# Antibody mutations against an archaeal PemK-like, MazF-like toxin

The target is a PemK-like, MazF-like toxin of a type II toxin-antitoxin system from Archaea.

Target sequence: MTGSQPFQRADVVKHPAPFKNPPNHRYFVVLSDDDHPFHGEEYAVVALTSKQRPEAVEIEADDWRFGGPPGDSYASPWYTFTIKHADIGSAQGSITDAMADTIANEAASYLGV

Starting antibody Fv, numbered sequentially along each chain: VH: EVQLQQSGPELVKPGASVKVSCKASGYAITNHRTYWVKQSHGKSLEWIGYIRARYDDISYNQKFKGKATLTVDKSSSTAFMHLNSLTSEDSAVYYCARSVSTMRSRKNYWGQGTSVTVSS VL: DIVLTQSPASLAVSLGQRATISCKASQSLNERGDIKLNWYQQKPGQPPKLLIYAASYRSSAIPARFSGSGSGTDFTLNIHPVQEEDAATYYCQQSFNYPKTFGGGTKLEIK

Folding the sequences together gives this model.
Amino acid sequence: MTGSQPFQRADVVKHPAPFKNPPNHRYFVVLSDDDHPFHGEEYAVVALTSKQRPEAVEIEADDWRFGGPPGDSYASPWYTFTIKHADIGSAQGSITDAMADTIANEAASYLGV
Amino acid sequence: EVQLQQSGPELVKPGASVKVSCKASGYAITNHRTYWVKQSHGKSLEWIGYIRARYDDISYNQKFKGKATLTVDKSSSTAFMHLNSLTSEDSAVYYCARSVSTMRSRKNYWGQGTSVTVSS
Amino acid sequence: DIVLTQSPASLAVSLGQRATISCKASQSLNERGDIKLNWYQQKPGQPPKLLIYAASYRSSAIPARFSGSGSGTDFTLNIHPVQEEDAATYYCQQSFNYPKTFGGGTKLEIK
Repeated sequence: MTGSQPFQRADVVKHPAPFKNPPNHRYFVVLSDDDHPFHGEEYAVVALTSKQRPEAVEIEADDWRFGGPPGDSYASPWYTFTIKHADIGSAQGSITDAMADTIANEAASYLGV
Repeated sequence: EVQLQQSGPELVKPGASVKVSCKASGYAITNHRTYWVKQSHGKSLEWIGYIRARYDDISYNQKFKGKATLTVDKSSSTAFMHLNSLTSEDSAVYYCARSVSTMRSRKNYWGQGTSVTVSS
Repeated sequence: DIVLTQSPASLAVSLGQRATISCKASQSLNERGDIKLNWYQQKPGQPPKLLIYAASYRSSAIPARFSGSGSGTDFTLNIHPVQEEDAATYYCQQSFNYPKTFGGGTKLEIK
């Protein structure tokens, strides 16, 4: 890996969804930051979806700093994942820090804490 | 589908309080921001604040802190705005609203407005 | 607070012609190419209706005769061709930071 800047917490990125067959690209919110031991190489993320579910966190217009995916945006906090920097092209948008914290808190609840 | 139905007109005396309601249908009110907006007669719109109860996320325009209190009752799917210590300057139409958005489309849903008249 | 200054305060436009409404912000409304400026239409006795968001994108079911443009601090709403039903007051509104603020409004009349 050479030259690219790390993605930041609250960045929204596009990455293949390996839990799909065939894999298709999905959007993910980056929740990790420079405290991550492999920051810049790997990121802890939560998947976004267009599907409305009671448990999902809806990302409203005021939750976007800029950009965002096509369609309705929901975070699926039970879909936590680690993705590699090398598999990501560029940030597709960014949410507010407050919304990133909300998603992270919901995701943590699914880890038995 | 998505609808916001507000309570009827209020005629109140100075110094009293009023509670404006905004009943939501077609969605879970606690999951979304409910915005409140004031419009005095012949004037522009003033943003009061919002409440998103699921996440304890409440924000007020500083101008309305101490004047307005926003709450939500989940069981009745109703948002409320409480205005205290009313004066003639509080006479206005008050709206509740919700935004539904995607990257390529946005639509706002507004209540019909509640007229509050403070008379001496 | 971000101040939005609209001009003109009112205008009268012949049916089928172009109406042009200006909104100037006291600071830039851009965030990395995203623009936090909206336009609303309000008819008497009705709540506001979102026309344009992000300076230039039409809200759902808004006719193509409404278009928005601008960036930074200077924004424009255009209505062409103007129709009878377009008689209303138009407001710009910023969502760049809290509190959200509105312009003073522009009343459009069809002559």

All structures and outcomes here are computed predictions, not measurements.

## Heavy-chain arginines

Q: Heavy Arg54, in CDR-H2, hydrogen-bonds to the backbone of target Pro54, Glu55 and Ala56. What is the call on heavy p.Arg54Glu: keep, cut, or indifferent?

A: Cut; predicted binding worsens sharply, and no reliable pose emerges. Glutamate cannot donate hydrogen bonds to backbone carbonyls, and this acidic surface probably repels it.

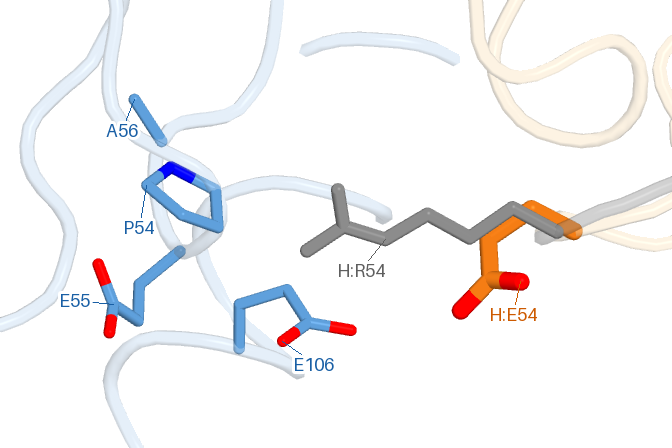
Heavy p.Arg54Glu near target Pro54, Glu55, Ala56 and Glu106, with the old side chain gray, the new one orange and target residues blue. Here and below, any dashes link polar atoms that lie close in one sampled model; a bond that most other predictions lack is treated as absent in the text.

Q: Heavy Arg104, in CDR-H3, has no lasting target contact. Does heavy p.Arg104Leu leave predicted affinity intact?

A: Yes, essentially. Leucine finds no partner either, which likely explains the tie, although heavy Arg33 now leans on target Asp62. The parent sequence stays.

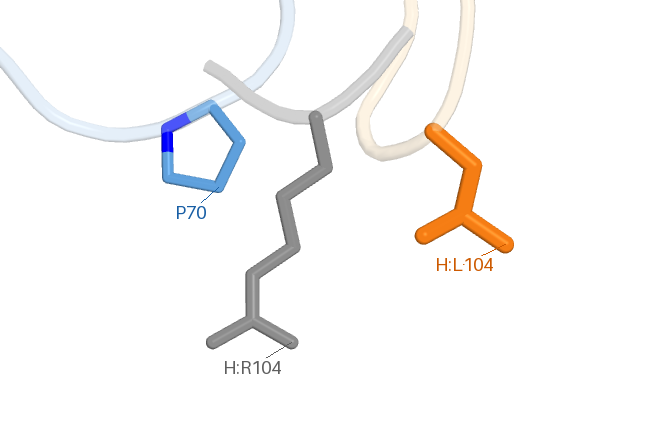
Heavy p.Arg104Leu with target Pro70.

## Around target Val57, Phe66 and the acidic stretch

Q: Heavy Tyr55, in CDR-H2, rests against target Val57 and Thr102, and light Glu31, in CDR-L1, against target Phe66. What do heavy p.Tyr55Leu and light p.Glu31Leu together do to binding?

A: They weaken predicted binding and are dropped. Heavy Leu55 keeps both partners, while light Leu31 shifts to target Arg65. Losing either the broad aromatic ring or the Phe66 contact could be responsible.

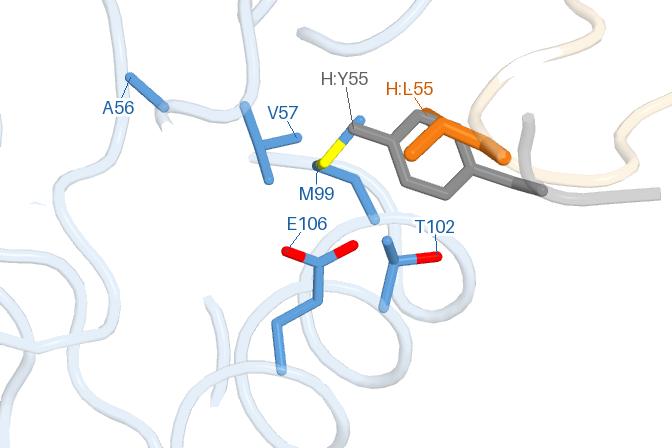
Heavy p.Tyr55Leu with target Ala56, Val57, Met99, Thr102 and Glu106.

Q: Heavy Arg33, in CDR-H1, forms salt bridges with target Glu60 and Asp63, and also holds Glu60 through packing and a backbone hydrogen bond. Heavy Met103, in CDR-H3, grazes target Pro70 and Gly71. How does a candidate with heavy p.Arg33Lys and p.Met103Phe fare against the parent sequence?

A: It fares worse in the prediction and is dropped. Lysine loses only the Glu60 salt bridge, and phenylalanine just brushes Gly71. Heavy Arg52 also stops packing against target Glu60, and heavy Arg54 releases target Ala56. Arginine's wider head may span two carboxylates better, but neither mutation is tested alone.

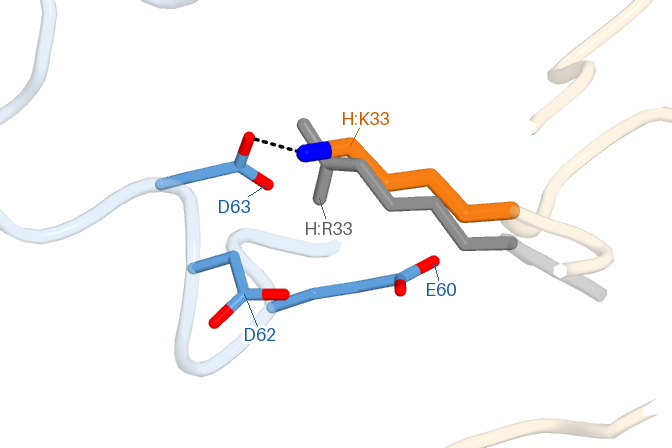
Heavy p.Arg33Lys with target Glu60, Asp62 and Asp63.

Q: Heavy Ser101, in CDR-H3, lightly touches target Ala61 and Asp72. Is binding worse or better with heavy p.Ser101Leu?

A: Neither; predicted binding is about unchanged, so the parent sequence stays. Leucine nestles against target Ala61 and Pro69, and heavy Arg106 also meets Ala61. The added contact brings no evident benefit.

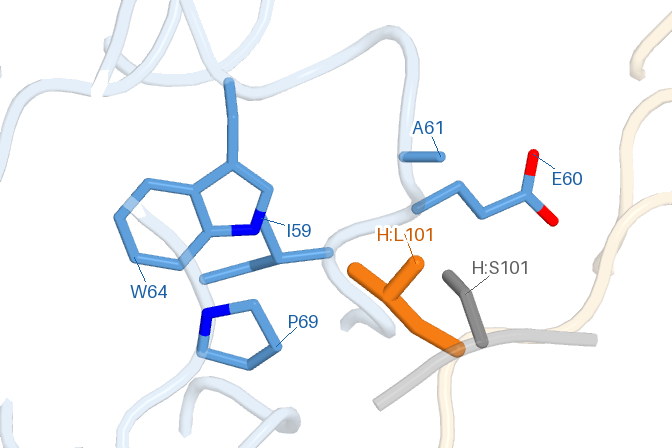
Heavy p.Ser101Leu with target Ile59, Glu60, Ala61, Trp64 and Pro69.

Q: Heavy Tyr55 covers target Val57 and Thr102, while light Tyr98, in CDR-L3, skims target Asp62. What consequence do heavy p.Tyr55Thr and light p.Tyr98Thr have for binding?

A: Predicted binding becomes much weaker, and both are dropped. Heavy Thr55 reaches only Thr102, and light Thr98 has no stable contact. Light Glu31 leaves target Phe66, and heavy Asp57 sits close to the like-charged target Asp63. New contacts from heavy Arg52 to target Glu60 and heavy Arg54 to target Glu55 do not compensate. Both candidates lacking heavy Tyr55 lose ground, suggesting its ring matters, though each carries a second mutation.

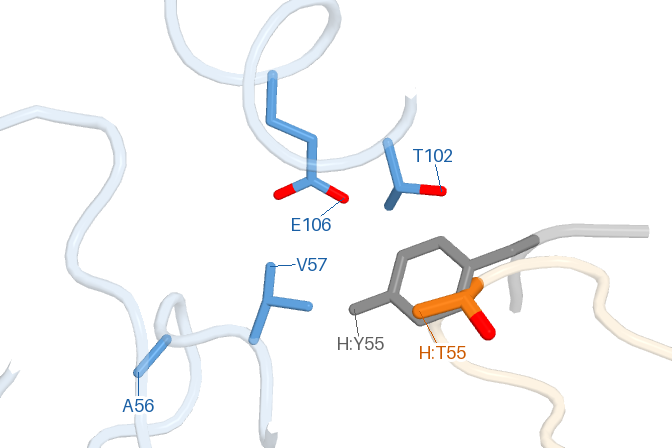
Heavy p.Tyr55Thr with target Ala56, Val57, Thr102 and Glu106.

## The target's loops

Q: Heavy Arg104 has no steady partner on the target. What is the call on heavy p.Arg104Ile: keep, cut, or indifferent?

A: Indifferent; predicted binding is flat, and the parent sequence stays. Isoleucine also goes unpartnered, although heavy Thr102 gains a backbone hydrogen bond with target Gly71. This side chain seems to contribute little.

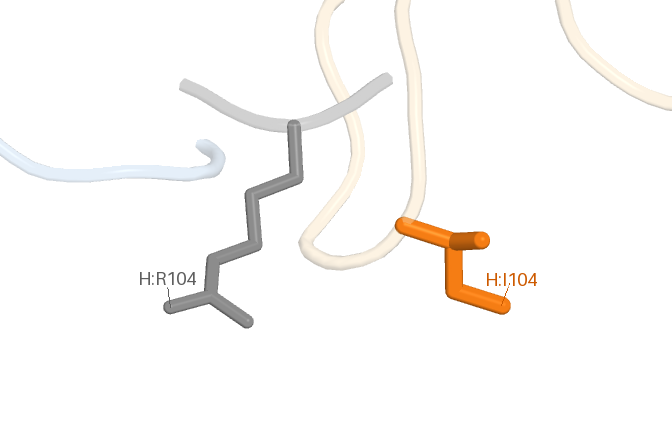
Heavy p.Arg104Ile, with the old binder laid onto the new pose and no target residue close enough to draw.

Q: Heavy Arg54 grips the target backbone from Pro54 to Ala56. Does heavy p.Arg54Gly leave affinity intact?

A: No, predicted affinity drops steeply, and the mutation is discarded. Glycine makes no lasting contact, and light Lys36 loses its bond to the target Arg65 backbone, though heavy Arg33 gains contact with target Asp62. Since neutral glycine and acidic glutamate are both so costly, arginine's own hydrogen bonds probably matter.

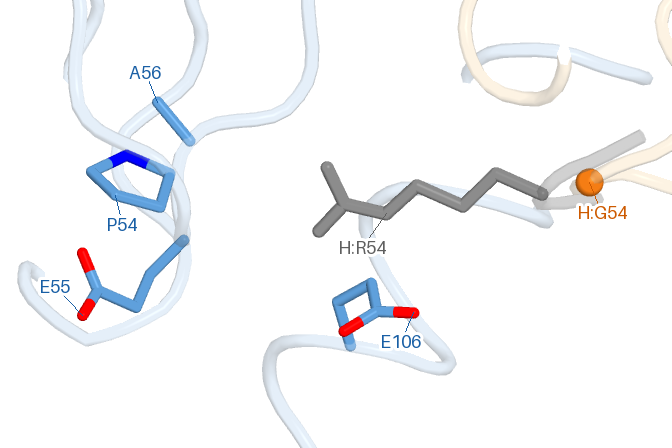
Heavy p.Arg54Gly with target Pro54, Glu55, Ala56 and Glu106.

Q: Light Asp34, in CDR-L1, lies against target Phe66. What does light p.Asp34Gln do to binding?

A: Nothing notable; predicted binding holds steady, and the parent sequence stays. Glutamine keeps the Phe66 contact, which apparently needs no charge, while heavy Arg33 stops packing against target Glu60.

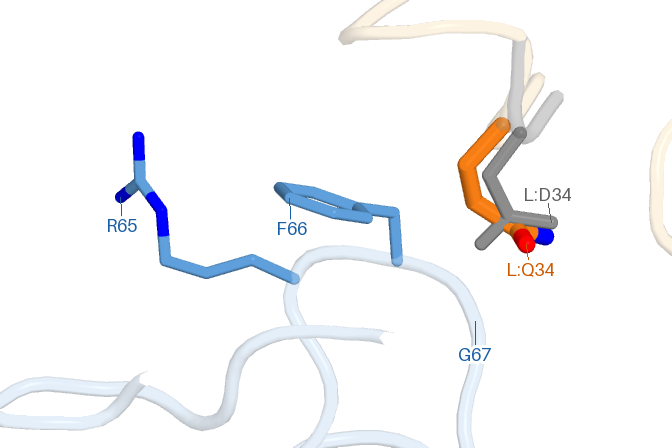
Light p.Asp34Gln with target Arg65, Phe66 and Gly67.

Q: Heavy Ser101 grazes target Ala61 and Asp72. How does the heavy p.Ser101His candidate fare against the parent sequence?

A: It is predicted to fare worse and is dropped. Histidine presses against target Ala61 and Gly71. The contacts do not explain the loss, and size alone is an unlikely cause because leucine is tolerated.

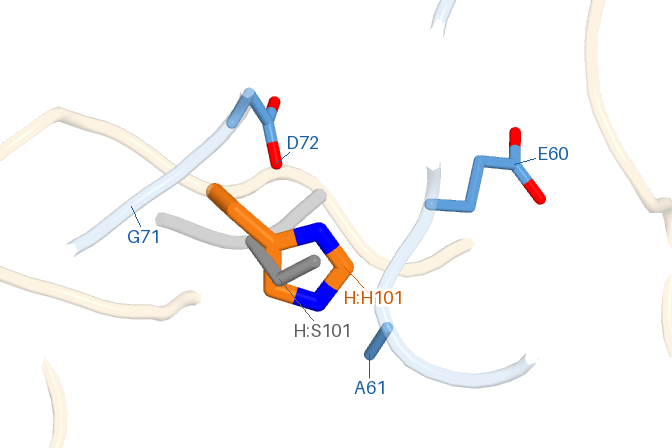
Heavy p.Ser101His with target Glu60, Ala61, Gly71 and Asp72.

## Around target Glu58 to Asp63

Q: Heavy Tyr35, in CDR-H1, hydrogen-bonds to target Asp62. Heavy Arg52, in CDR-H2, bonds to the target's Glu58 backbone, lies against its Glu60 and forms a salt bridge with its Asp63. Is binding worse or better with heavy p.Tyr35Gly and p.Arg52Trp?

A: Far worse in the prediction, with no dependable pose, so both are dropped. The pair removes two polar partners of the acidic stretch, and their shares of the loss cannot be separated.

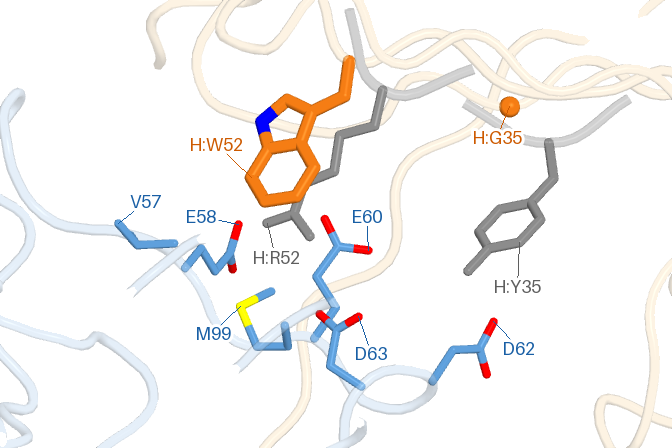
Heavy p.Arg52Trp and p.Tyr35Gly with target Val57, Glu58, Glu60, Asp62, Asp63 and Met99.

Q: Heavy Ser101 brushes target Ala61 and Asp72, and light Arg32, in CDR-L1, rests on target Phe66. What consequence do heavy p.Ser101Asp and light p.Arg32Ala have?

A: Predicted binding becomes weaker, and both are dropped. Aspartate packs against Ala61 and hydrogen-bonds to its backbone, while alanine still touches Phe66. Both mutations make the antibody more negative, which may suit this acidic site poorly.

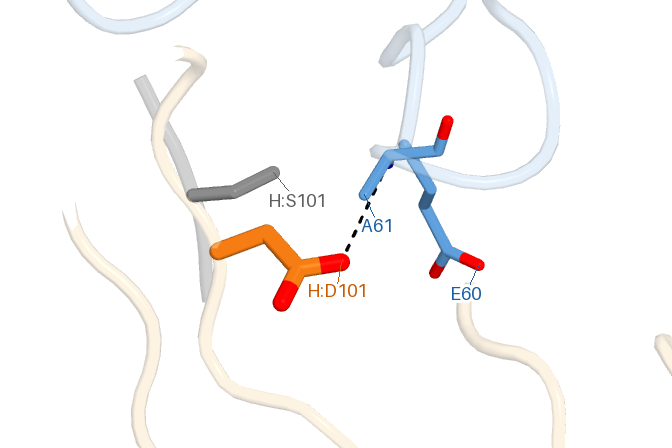
Heavy p.Ser101Asp with target Glu60 and Ala61.

Q: Heavy Arg52 engages target Glu58, Glu60 and Asp63. What is the call on heavy p.Arg52Tyr: keep, cut, or indifferent?

A: Cut; predicted binding worsens greatly, and the pose becomes uncertain. This mutation acts alone, so an aromatic ring apparently cannot replace arginine's charge and hydrogen bonds. That fits the tryptophan candidate too.

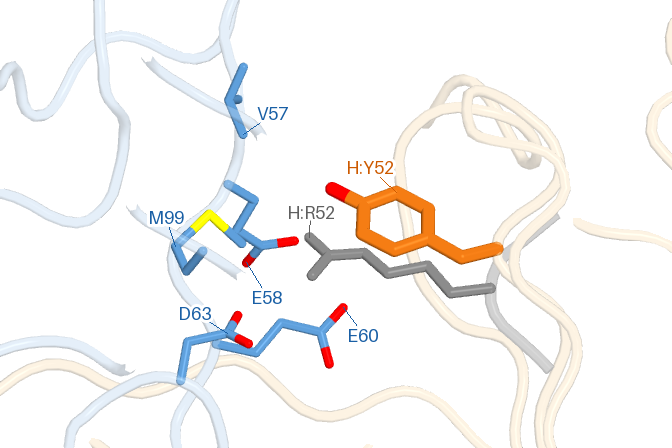
Heavy p.Arg52Tyr with target Val57, Glu58, Glu60, Asp63 and Met99.

## CDR-H3 and CDR-H1

Q: In CDR-H3, heavy Val100 has no stable target contact, and heavy Arg106 only grazes target Ala61. Do heavy p.Val100Ala and p.Arg106Met leave affinity intact?

A: Predicted affinity actually increases, and this candidate becomes the parent sequence. Heavy Ala100 forms a backbone-to-backbone hydrogen bond with Ala61, while heavy Met106 has no lasting contact. Heavy Met103 settles against target Ala61 and Trp64, and heavy His32 against target Glu60. The loop may sit more snugly, but neither mutation can be credited alone.

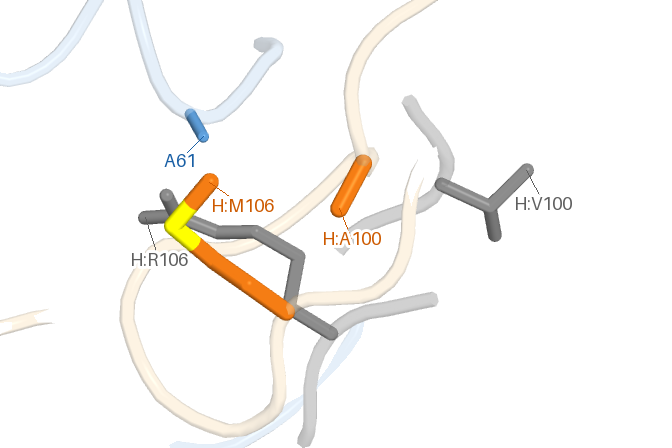
Heavy p.Val100Ala and p.Arg106Met with target Ala61.

Q: Heavy His32, in CDR-H1, hydrogen-bonds to and lies against target Glu58 and Glu60. What does heavy p.His32Lys do to binding?

A: It strengthens predicted binding and joins the parent sequence. Lysine forms salt bridges with both glutamates, and heavy Ser101 gains a hydrogen bond to Glu58. A full positive charge probably suits these carboxylates better than a mostly neutral histidine.

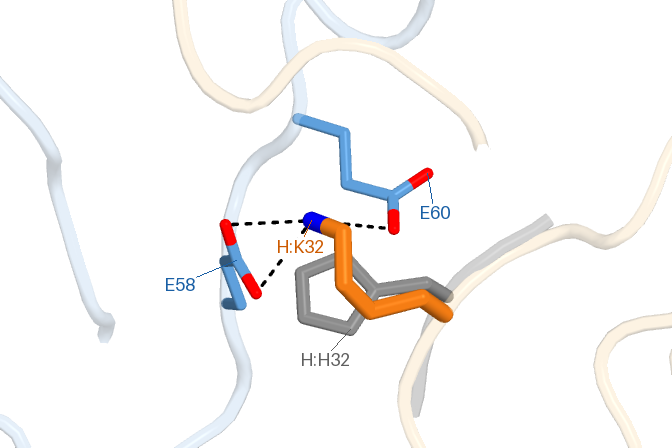
Heavy p.His32Lys with target Glu58 and Glu60.

Q: Heavy Arg104 now hydrogen-bonds to the target Gly67 backbone and rests against target Gly67 and Pro70. How does the heavy p.Arg104His candidate fare against the parent sequence?

A: It is predicted to fare about equally and is not adopted. Histidine keeps the hydrogen bond and the Pro70 contact, and heavy Arg52 gains a salt bridge with target Glu60. Arginine again seems replaceable here.

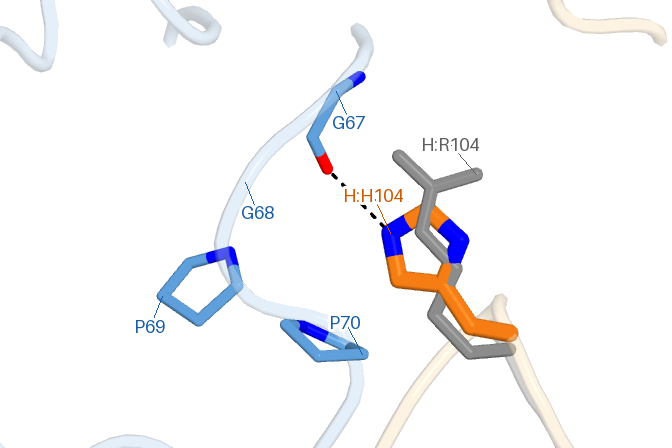
Heavy p.Arg104His with target Gly67, Gly68, Pro69 and Pro70.

## The whole interface

The best design carries heavy p.His32Lys, p.Val100Ala and p.Arg106Met. It has a confidently modelled interface and is predicted to bind better than the start.

Final sequence: VH: EVQLQQSGPELVKPGASVKVSCKASGYAITNKRTYWVKQSHGKSLEWIGYIRARYDDISYNQKFKGKATLTVDKSSSTAFMHLNSLTSEDSAVYYCARSASTMRSMKNYWGQGTSVTVSS VL: DIVLTQSPASLAVSLGQRATISCKASQSLNERGDIKLNWYQQKPGQPPKLLIYAASYRSSAIPARFSGSGSGTDFTLNIHPVQEEDAATYYCQQSFNYPKTFGGGTKLEIK

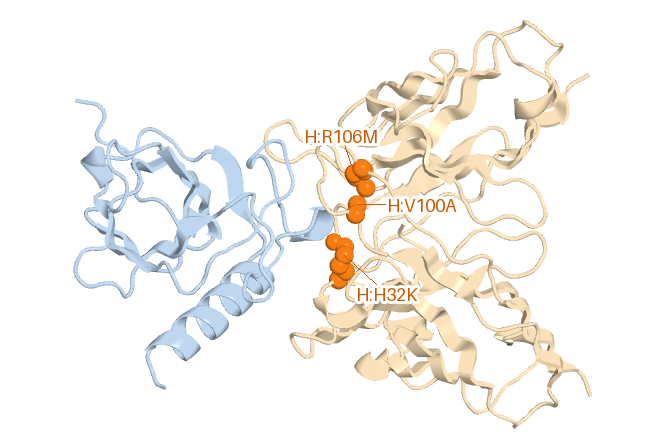
The final complex, with the target pale blue, the binder pale orange and side chains that differ from the start as orange spheres.

The predictions favor positive charges and hydrogen-bond donors facing the target's acidic stretch. Heavy Lys32 pairs with target Glu58 and Glu60, heavy Arg33 with Glu60 and Asp63, and heavy Arg52 with Asp63. Heavy Tyr35 and light Lys100 meet target Asp62. Heavy Arg54 and light Lys36 bond to the target backbone, at Pro54 to Ala56 and at Trp64 and Arg65 respectively.

More tentatively, they favor an aromatic heavy Tyr55 over target Val57 and Thr102, and the pairing of heavy Ala100 with Met106. With that pair, CDR-H3 bonds to the target Ala61 backbone and heavy Met103 reaches target Trp64. Heavy position 104 tolerates varied side chains, and light position 34 accepts glutamine beside target Phe66.

The clearest things to avoid are glutamate or glycine at heavy position 54 and aromatics at heavy position 52. Histidine at heavy position 101 is also disfavored, and added negative charge deserves caution.